# Designing a minibinder for bacterial cellulose synthase

Target, bacterial cellulose synthase (possibly a single domain): MTDFDKLTRDYHLRQQYQPGWFDLLSLMIDSMFSNASEDDGLAFLRQTGERLAQLFPVGEVETLADLENSINQQLALFHWGTVDIEAADAILVITHLALPPGNQVMDDARWQRVMAAILQGMYAGWLQALGGQLRLVITPVAGNERNRLRLHYQR

Starting binder: DILELDLSEFIEFGRKYYGNPQMFFNYLREVADILGLDGESDEEIAKNPEVRKGLATFFKARKARLNQPDHQIDIRKIFRQVAGEDDQ

Structure prediction before any mutation:
Amino acid sequence: MTDFDKLTRDYHLRQQYQPGWFDLLSLMIDSMFSNASEDDGLAFLRQTGERLAQLFPVGEVETLADLENSINQQLALFHWGTVDIEAADAILVITHLALPPGNQVMDDARWQRVMAAILQGMYAGWLQALGGQLRLVITPVAGNERNRLRLHYQR
Amino acid sequence: DILELDLSEFIEFGRKYYGNPQMFFNYLREVADILGLDGESDEEIAKNPEVRKGLATFFKARKARLNQPDHQIDIRKIFRQVAGEDDQ
């Protein structure tokens, strides 16, 4: 097997979601929404994302470029895409790209809403751990393209 | 030149830039989505000359963007600006 064939095969294996585990997770999330309000379910997912940020911290960063690179390294561990971060006047604009697709339990649109809530919590947790003030919040931006998520970090 | 690399060399160049093969393939997929190649396999996408041109342009643009002064700003200053505490 050539080095290229190995790299391609390894990439494909990582891109194929863990059968069983992803289905089980999706069913558990689906059951949560069947037994709780939409708002409570989304709040739980955001909290879960904040706890994920604690388990996988970004560490010390000095510049905005360091932050973007460090977050991308953590996202790569999850196979959850990549991020571009830009500073504008009073907003950090967070553009998350290449969101993974859904599965047989959750179609892409539903899975994207679940991922959006989890990622909202993760970004909030990472930024707070780096010194972001508690009054600053992550707000989703409407009109996202397929497999993309835009968030604002602002007062 | 990234267009002259065989596929193995191309992947290793991308891995070297990011240090993580998953990030390389994430960007590969991003370029493929822009080019409307959603149904193509990763191998077909990685061999496509237009994808390689797009990826080379993407890496150059990202590197240039991260090296701009607005991305070299101290993250603590950015947190103060976002919070509305513009007193330095």

All structures and binding effects here are computed, not measured.

## 1. Binder positions 25, 30 and 71

After p.Phe25Leu, p.Glu30Asp and p.His71Asn, how well does this binder bind?

Prediction: Probably far less well than the starting design, which remains the reference, meaning the best design so far.

In the reference, Phe25 in helix 2 rests on target Tyr11, Glu30 forms a salt bridge with target Arg148, and loop residue His71 hydrogen-bonds to the target backbone at Leu64, Ala65 and Ile85. The variant cannot be placed reliably on the target, so the harm cannot be traced to one substitution.

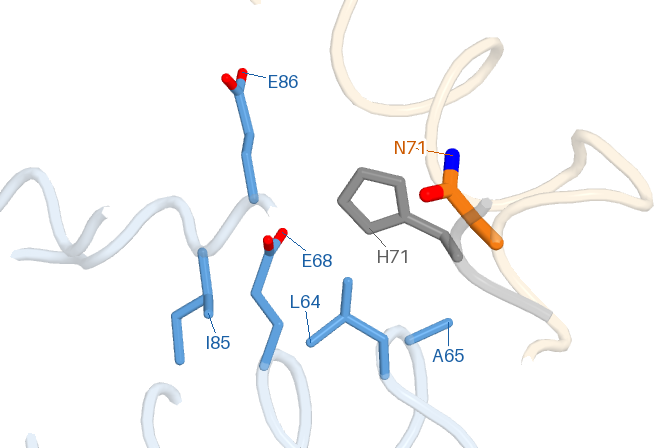
Substitution p.His71Asn near target Leu64, Ala65 and Ile85, with the old side chain gray, the new one orange and target residues blue. Dashes in these pictures mark polar contacts in a single prediction; some don't hold up in repeat predictions, and the text doesn't count them.

## 2. Binder positions 30, 65 and 75

With p.Glu30Lys, p.Arg65Ile and p.Ile75Leu, does the binder become less sticky toward the target?

Prediction: Yes, much less sticky. The reference stays.

No dependable pose emerges, but the old contacts suggest why. Lys30 would put a positive charge beside target Arg148, and Ile65 in helix 4 cannot reproduce arginine's salt bridges to target Glu68 and Asp84. Leucine at 75 is a milder change, reshaping a side chain that lies against target Leu64 and Leu67.

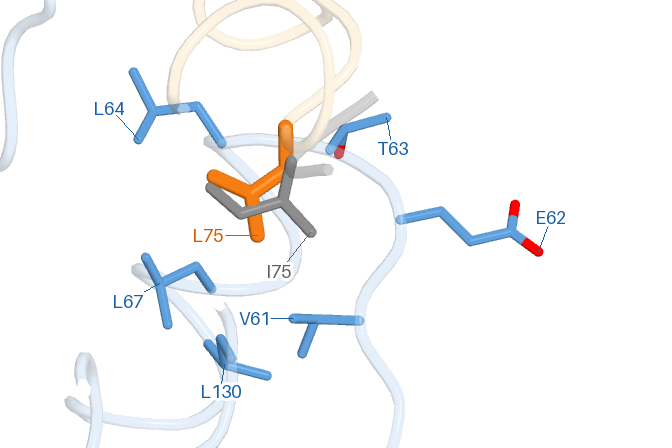
Substitution p.Ile75Leu with target Glu62, Leu64 and Leu67.

## 3. Binder positions 23, 27, 34 and 74

Might the variant with p.Met23Ser, p.Tyr27His, p.Ile34Arg and p.Asp74Lys be expected to bind more poorly?

Prediction: No; it should bind better, and it becomes the reference.

Arg34 in helix 2 gains a salt bridge to target Glu145, though it also approaches the positive Arg148. In a loop, Lys74 pairs with target Glu62, which aspartate only grazed. Meanwhile, Ser23 gives up methionine's packing on target Asn72 and Ala76, and position 27 shifts from target Thr82 to Ala98. Better charge matching is a plausible cause, although no substitution is tested alone.

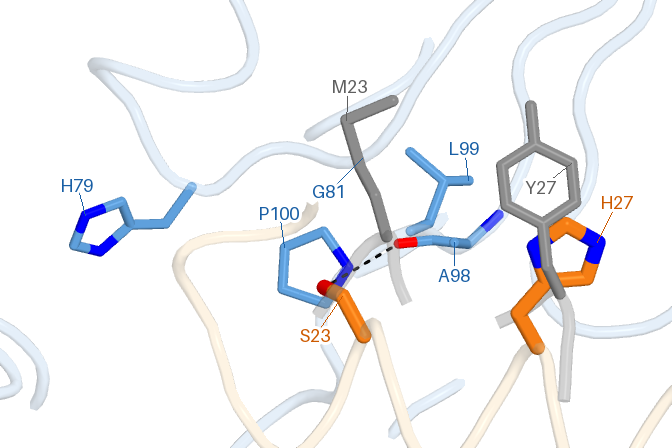
Substitutions p.Met23Ser and p.Tyr27His near target His79, Ala98 and Pro100, with the old binder laid onto the new pose.

## 4. Binder positions 30 and 71

Would you keep the variant with p.Glu30Asp and p.His71Asn, or drop it?

Prediction: Keep it; binding should improve. This is the new reference.

The shorter Asp30 retains the salt bridge to target Arg148, settles against Leu97 and Ala98, and no longer sits close to the negative Glu145, possibly easing repulsion. Asn71 keeps only the backbone bond to target Ala65. Both substitutions appeared in variant 1, which casts suspicion on p.Phe25Leu there, although the reference has since changed.

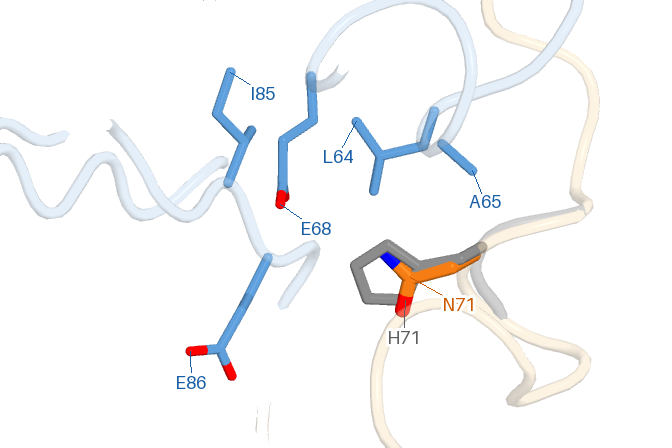
Substitution p.His71Asn with target Leu64, Ala65 and Glu86.

## 5. Binder positions 26 and 73

After p.Asn26Ala and p.Ile73Met, how well does this binder bind?

Prediction: Probably less well than before, so neither is carried forward.

Ala26 in helix 2 still touches target Ala98, and loop residue Met73 preserves the backbone bond to target Leu64. Nearby, binder His27 and Asp30 lose touch with target Leu97, but the contacts offer no clear explanation.

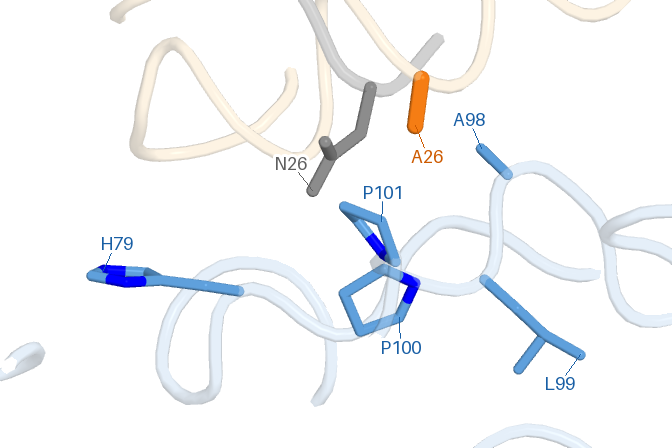
Substitution p.Asn26Ala beside target Ala98, Leu99 and Pro100.

## 6. Binder positions 25, 42, 62 and 65

Do p.Phe25Leu, p.Asp42Glu, p.Arg62Tyr and p.Arg65Leu make the binder less sticky?

Prediction: Yes, far less sticky. The reference holds.

The variant has no trustworthy pose. In the reference, Arg62 and Arg65 both pair with target Glu68 and Asp84 and hydrogen-bond to the adjacent strand. Neutral replacements would leave those acids without their partners. Phe25 and helix 3's Asp42 both engage target Tyr11, so that patch may suffer too.

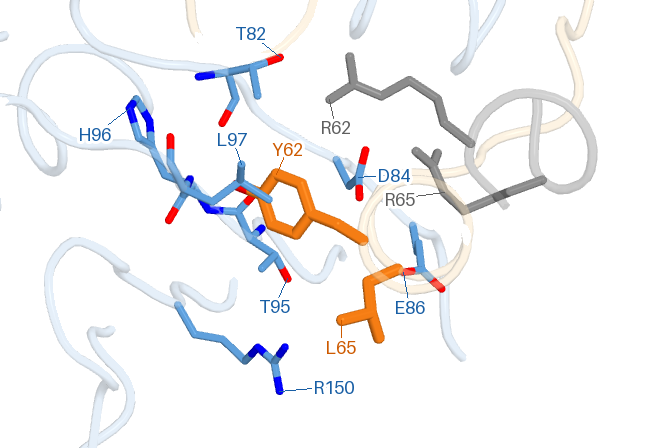
Substitutions p.Arg62Tyr and p.Arg65Leu near target Thr82, Asp84 and Glu86, with the variant laid onto the earlier design's pose.

## 7. Binder positions 8, 25, 30 and 62

Should we expect poorer binding from p.Ser8Arg, p.Phe25Met, p.Asp30Glu and p.Arg62Asn?

Prediction: Yes, much poorer. The reference is unchanged.

Again the binder's placement is uncertain. Asn62 lacks the charge and reach that let arginine bridge target Glu68 and Asp84, while Met25 removes the ring lying against target Phe4 and Tyr11. Either could matter. Glu30 reverses an accepted substitution, and Ser8 in helix 1 has no lasting contact to lose.

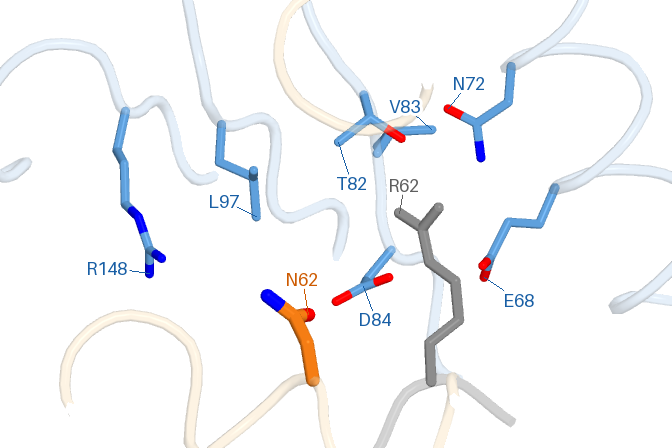
Substitution p.Arg62Asn near target Glu68, Thr82 and Asp84, with the variant laid onto the earlier design's pose.

## 8. Binder positions 20, 22 and 25

Would you keep or drop a variant carrying p.Asn20Glu, p.Gln22Glu and p.Phe25Leu?

Prediction: Drop it; binding is expected to suffer badly.

Loop residue Glu20 trades a hydrogen bond to target His79 for a salt bridge to Arg14, and Glu22 moves onto target Tyr11. Leu25, however, keeps target Phe4 and loses Tyr11. Perhaps leucine cannot span both rings as phenylalanine does, though the added negative charges could also contribute.

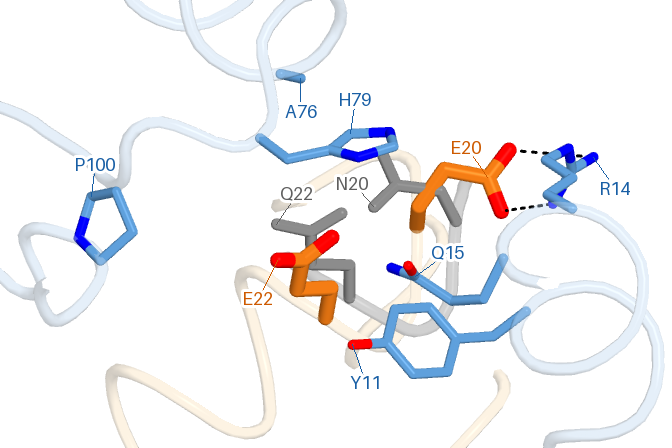
Substitutions p.Gln22Glu and p.Asn20Glu with target Tyr11, Arg14 and His79.

## 9. Binder positions 25, 26 and 85

After p.Phe25Leu, p.Asn26Ala and p.Glu85Leu, how does binding compare?

Prediction: It is probably weaker, and the reference stands.

Leu25 again misses target Tyr11. Near the binder's C-terminus, Leu85 cannot make glutamate's hydrogen bond to target Gln133 and only brushes Leu134. Ala26 adds a contact with target Asn147, apparently too little to compensate.

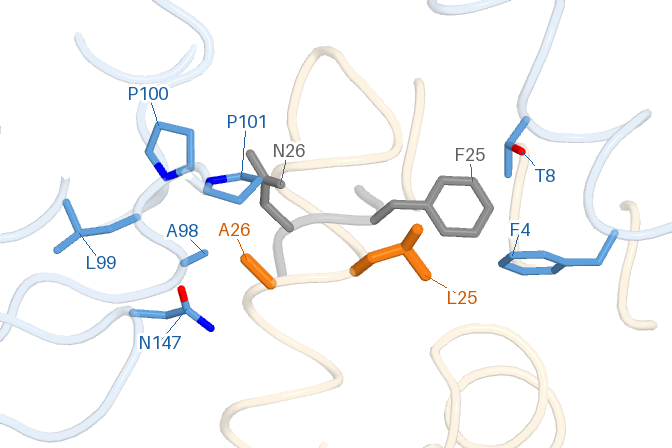
Substitutions p.Asn26Ala and p.Phe25Leu with target Phe4, Ala98 and Asn147.

## 10. Binder positions 26 and 79

With p.Asn26Ser and p.Phe79Trp, does the binder become less sticky?

Prediction: Yes, by a wide margin. Both are discarded.

Phe79 in helix 5 occupies a pocket formed by target Leu127, Leu130, Gly131, Gly132 and Tyr153. Tryptophan loses Gly132 but reaches Leu92 and Leu134 and bonds to the Leu127 backbone. Ser26 gains hydrogen bonds to target Leu99 and Asn147. These gains do not explain the result; the larger ring may strain the fit.

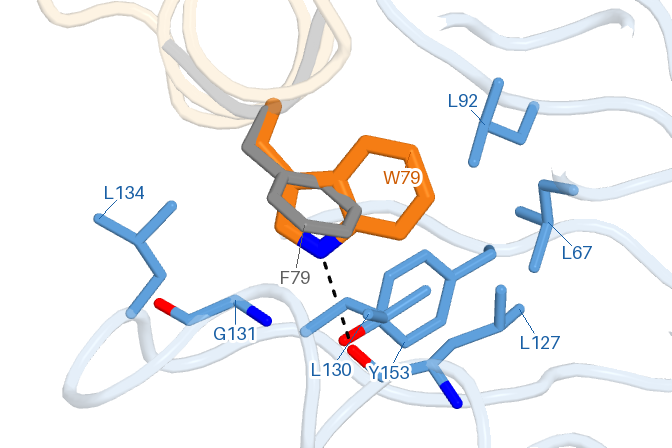
Substitution p.Phe79Trp among target Leu92, Leu127, Leu130 and Tyr153.

## 11. Binder positions 21, 75 and 78

Might p.Pro21Tyr, p.Ile75Pro and p.Ile78Val weaken binding?

Prediction: No; this variant should bind far better, and it takes over as the reference.

Tyr21 in helix 2 covers target Asp10 as well as the Tyr11 that proline touched. Pro75 gives up a backbone bond to target Glu62 and contact with Leu64, keeps Leu67, and gains Val61 and Thr63. The smaller Val78 keeps target Leu64 but loses Leu92. Broader aromatic packing may help, as may proline's rigidity at the start of helix 5, but their effects cannot be separated.

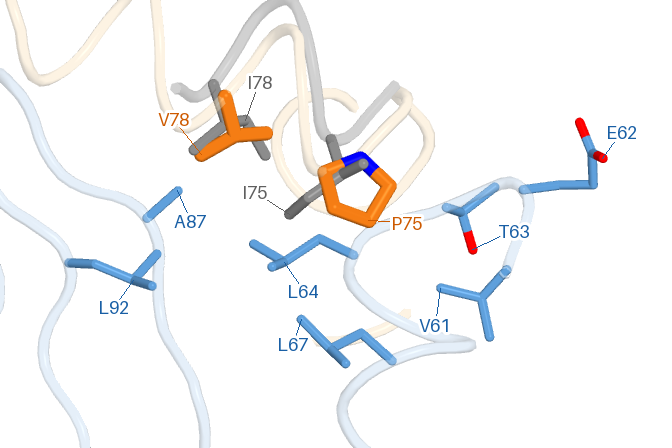
Substitutions p.Ile75Pro and p.Ile78Val with target Val61, Thr63, Leu64 and Leu67.

## 12. Binder positions 25, 66 and 79

Would you keep the variant with p.Phe25Val, p.Leu66Tyr and p.Phe79Ile?

Prediction: Drop it; binding should suffer.

Val25 loses phenylalanine's hold on target Phe4, Thr8 and Tyr11, and Ile79 no longer reaches target Leu127 or Gly132. Tyr66 in helix 4 touches target Ala65 just as leucine did. The missing phenylalanine rings are the likelier cause, since both replacements are hydrophobic but cover less surface.

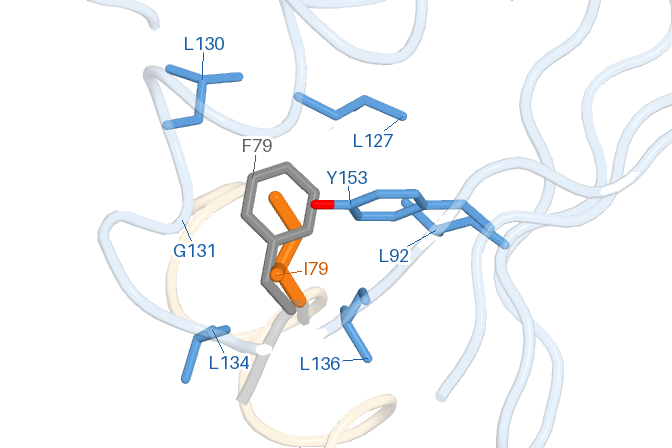
Substitution p.Phe79Ile with target Leu127, Leu130, Gly131 and Tyr153.

## 13. Binder positions 22, 26, 28 and 85

After p.Gln22Glu, p.Asn26Ala, p.Leu28Ile and p.Glu85Leu, how well does this binder bind?

Prediction: Probably less well than the reference, which stays.

Gln22 now donates a hydrogen bond to the backbone of target Gln15, something a charged glutamate side chain cannot do, and Glu22 also loses contact with Gln16. Ala26 forfeits a hydrogen bond to target Gln16, and Leu85 a salt bridge to target Arg135. Position 28 makes no sustained target contact either way. The lost polar interactions plausibly add up.

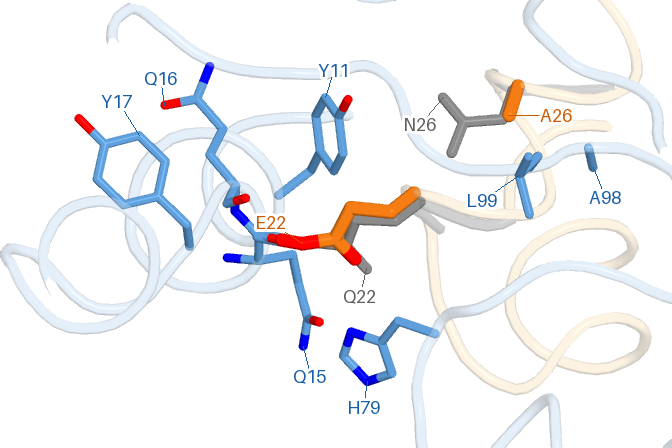
Substitutions p.Gln22Glu and p.Asn26Ala near target Gln15, Gln16 and His79.

## 14. Binder positions 11 and 79

Does the binder become less sticky with p.Ile11Leu and p.Phe79Thr?

Prediction: Yes, far less sticky. Neither is retained.

Leu11 in helix 1 sits more snugly against target Phe4 and Leu7 than isoleucine did. Small, polar Thr79, however, only skims the pocket that phenylalanine filled, probably leaving its hydrophobic walls poorly covered. With tryptophan and isoleucine also appearing in weaker variants, the pocket seems selective for size and shape.

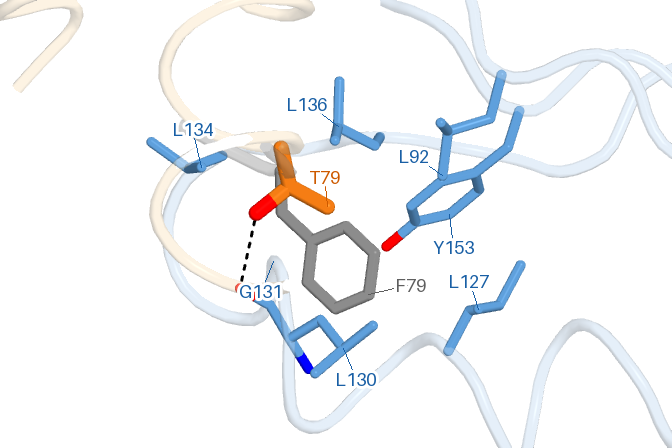
Substitution p.Phe79Thr with target Leu127, Leu130 and Tyr153.

## 15. Binder positions 25 and 26

Might the variant with p.Phe25Leu and p.Asn26Ala be expected to bind more poorly?

Prediction: Yes, much poorer binding is expected, and the reference stays.

Leu25 keeps target Phe4 but loses Thr8 and Tyr11, while Ala26 loses the bond to target Gln16. Binder Asn20 and Gln22 also lose hydrogen bonds, and Tyr21 slips off target Asp10, suggesting that the whole start of helix 2 loosens.

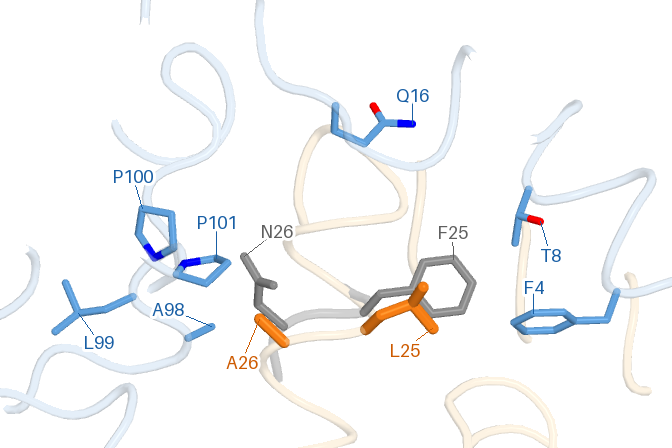
Substitutions p.Asn26Ala and p.Phe25Leu with target Phe4, Thr8, Gln16 and Ala98.

## The final design

Variant 11 is the best overall, with a confidently modelled interface and far better predicted binding than the start. It combines the substitutions from variants 3, 4 and 11.

Final binder: DILELDLSEFIEFGRKYYGNYQSFFNHLRDVADRLGLDGESDEEIAKNPEVRKGLATFFKARKARLNQPDNQIKPRKVFRQVAGEDDQ

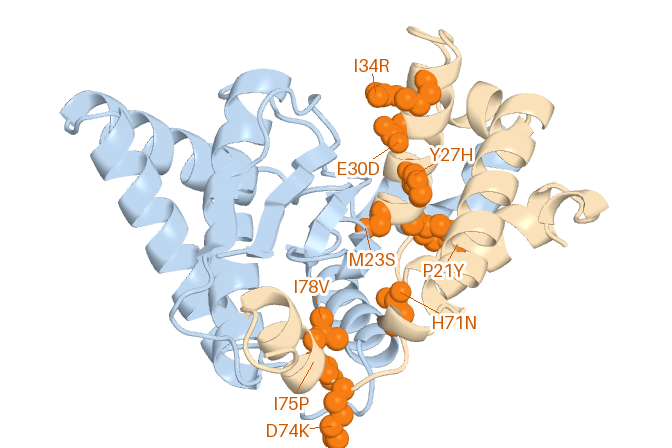
The final complex, with the target pale blue, the binder pale orange and side chains that differ from the start shown as orange spheres.

## What this target wants

Every variant combines substitutions, so lessons about single positions are inferences. The predictions favor phenylalanine at binder position 25, across target Phe4, Thr8 and Tyr11, and at 79, in the pocket lined by target Leu127, Leu130 and Tyr153. The best design adds Tyr21 beside target Tyr11, with compact Pro75 and Val78 against the target's Val61 to Leu67 stretch.

They also favor matched charges: binder Arg62 and Arg65 facing target Glu68 and Asp84, Asp30 facing Arg148, Arg34 facing Glu145, Lys74 facing Glu62, and Glu85 facing Arg135. Neutral amides at binder positions 20, 22 and 26 suit the polar surface around target Gln15, Gln16 and His79.

The predictions argue against replacing either phenylalanine, even with another hydrophobic residue, neutralizing the helix 4 arginines, putting lysine at 30, or shrinking Asn26. Extra contacts alone are no assurance of better predicted binding.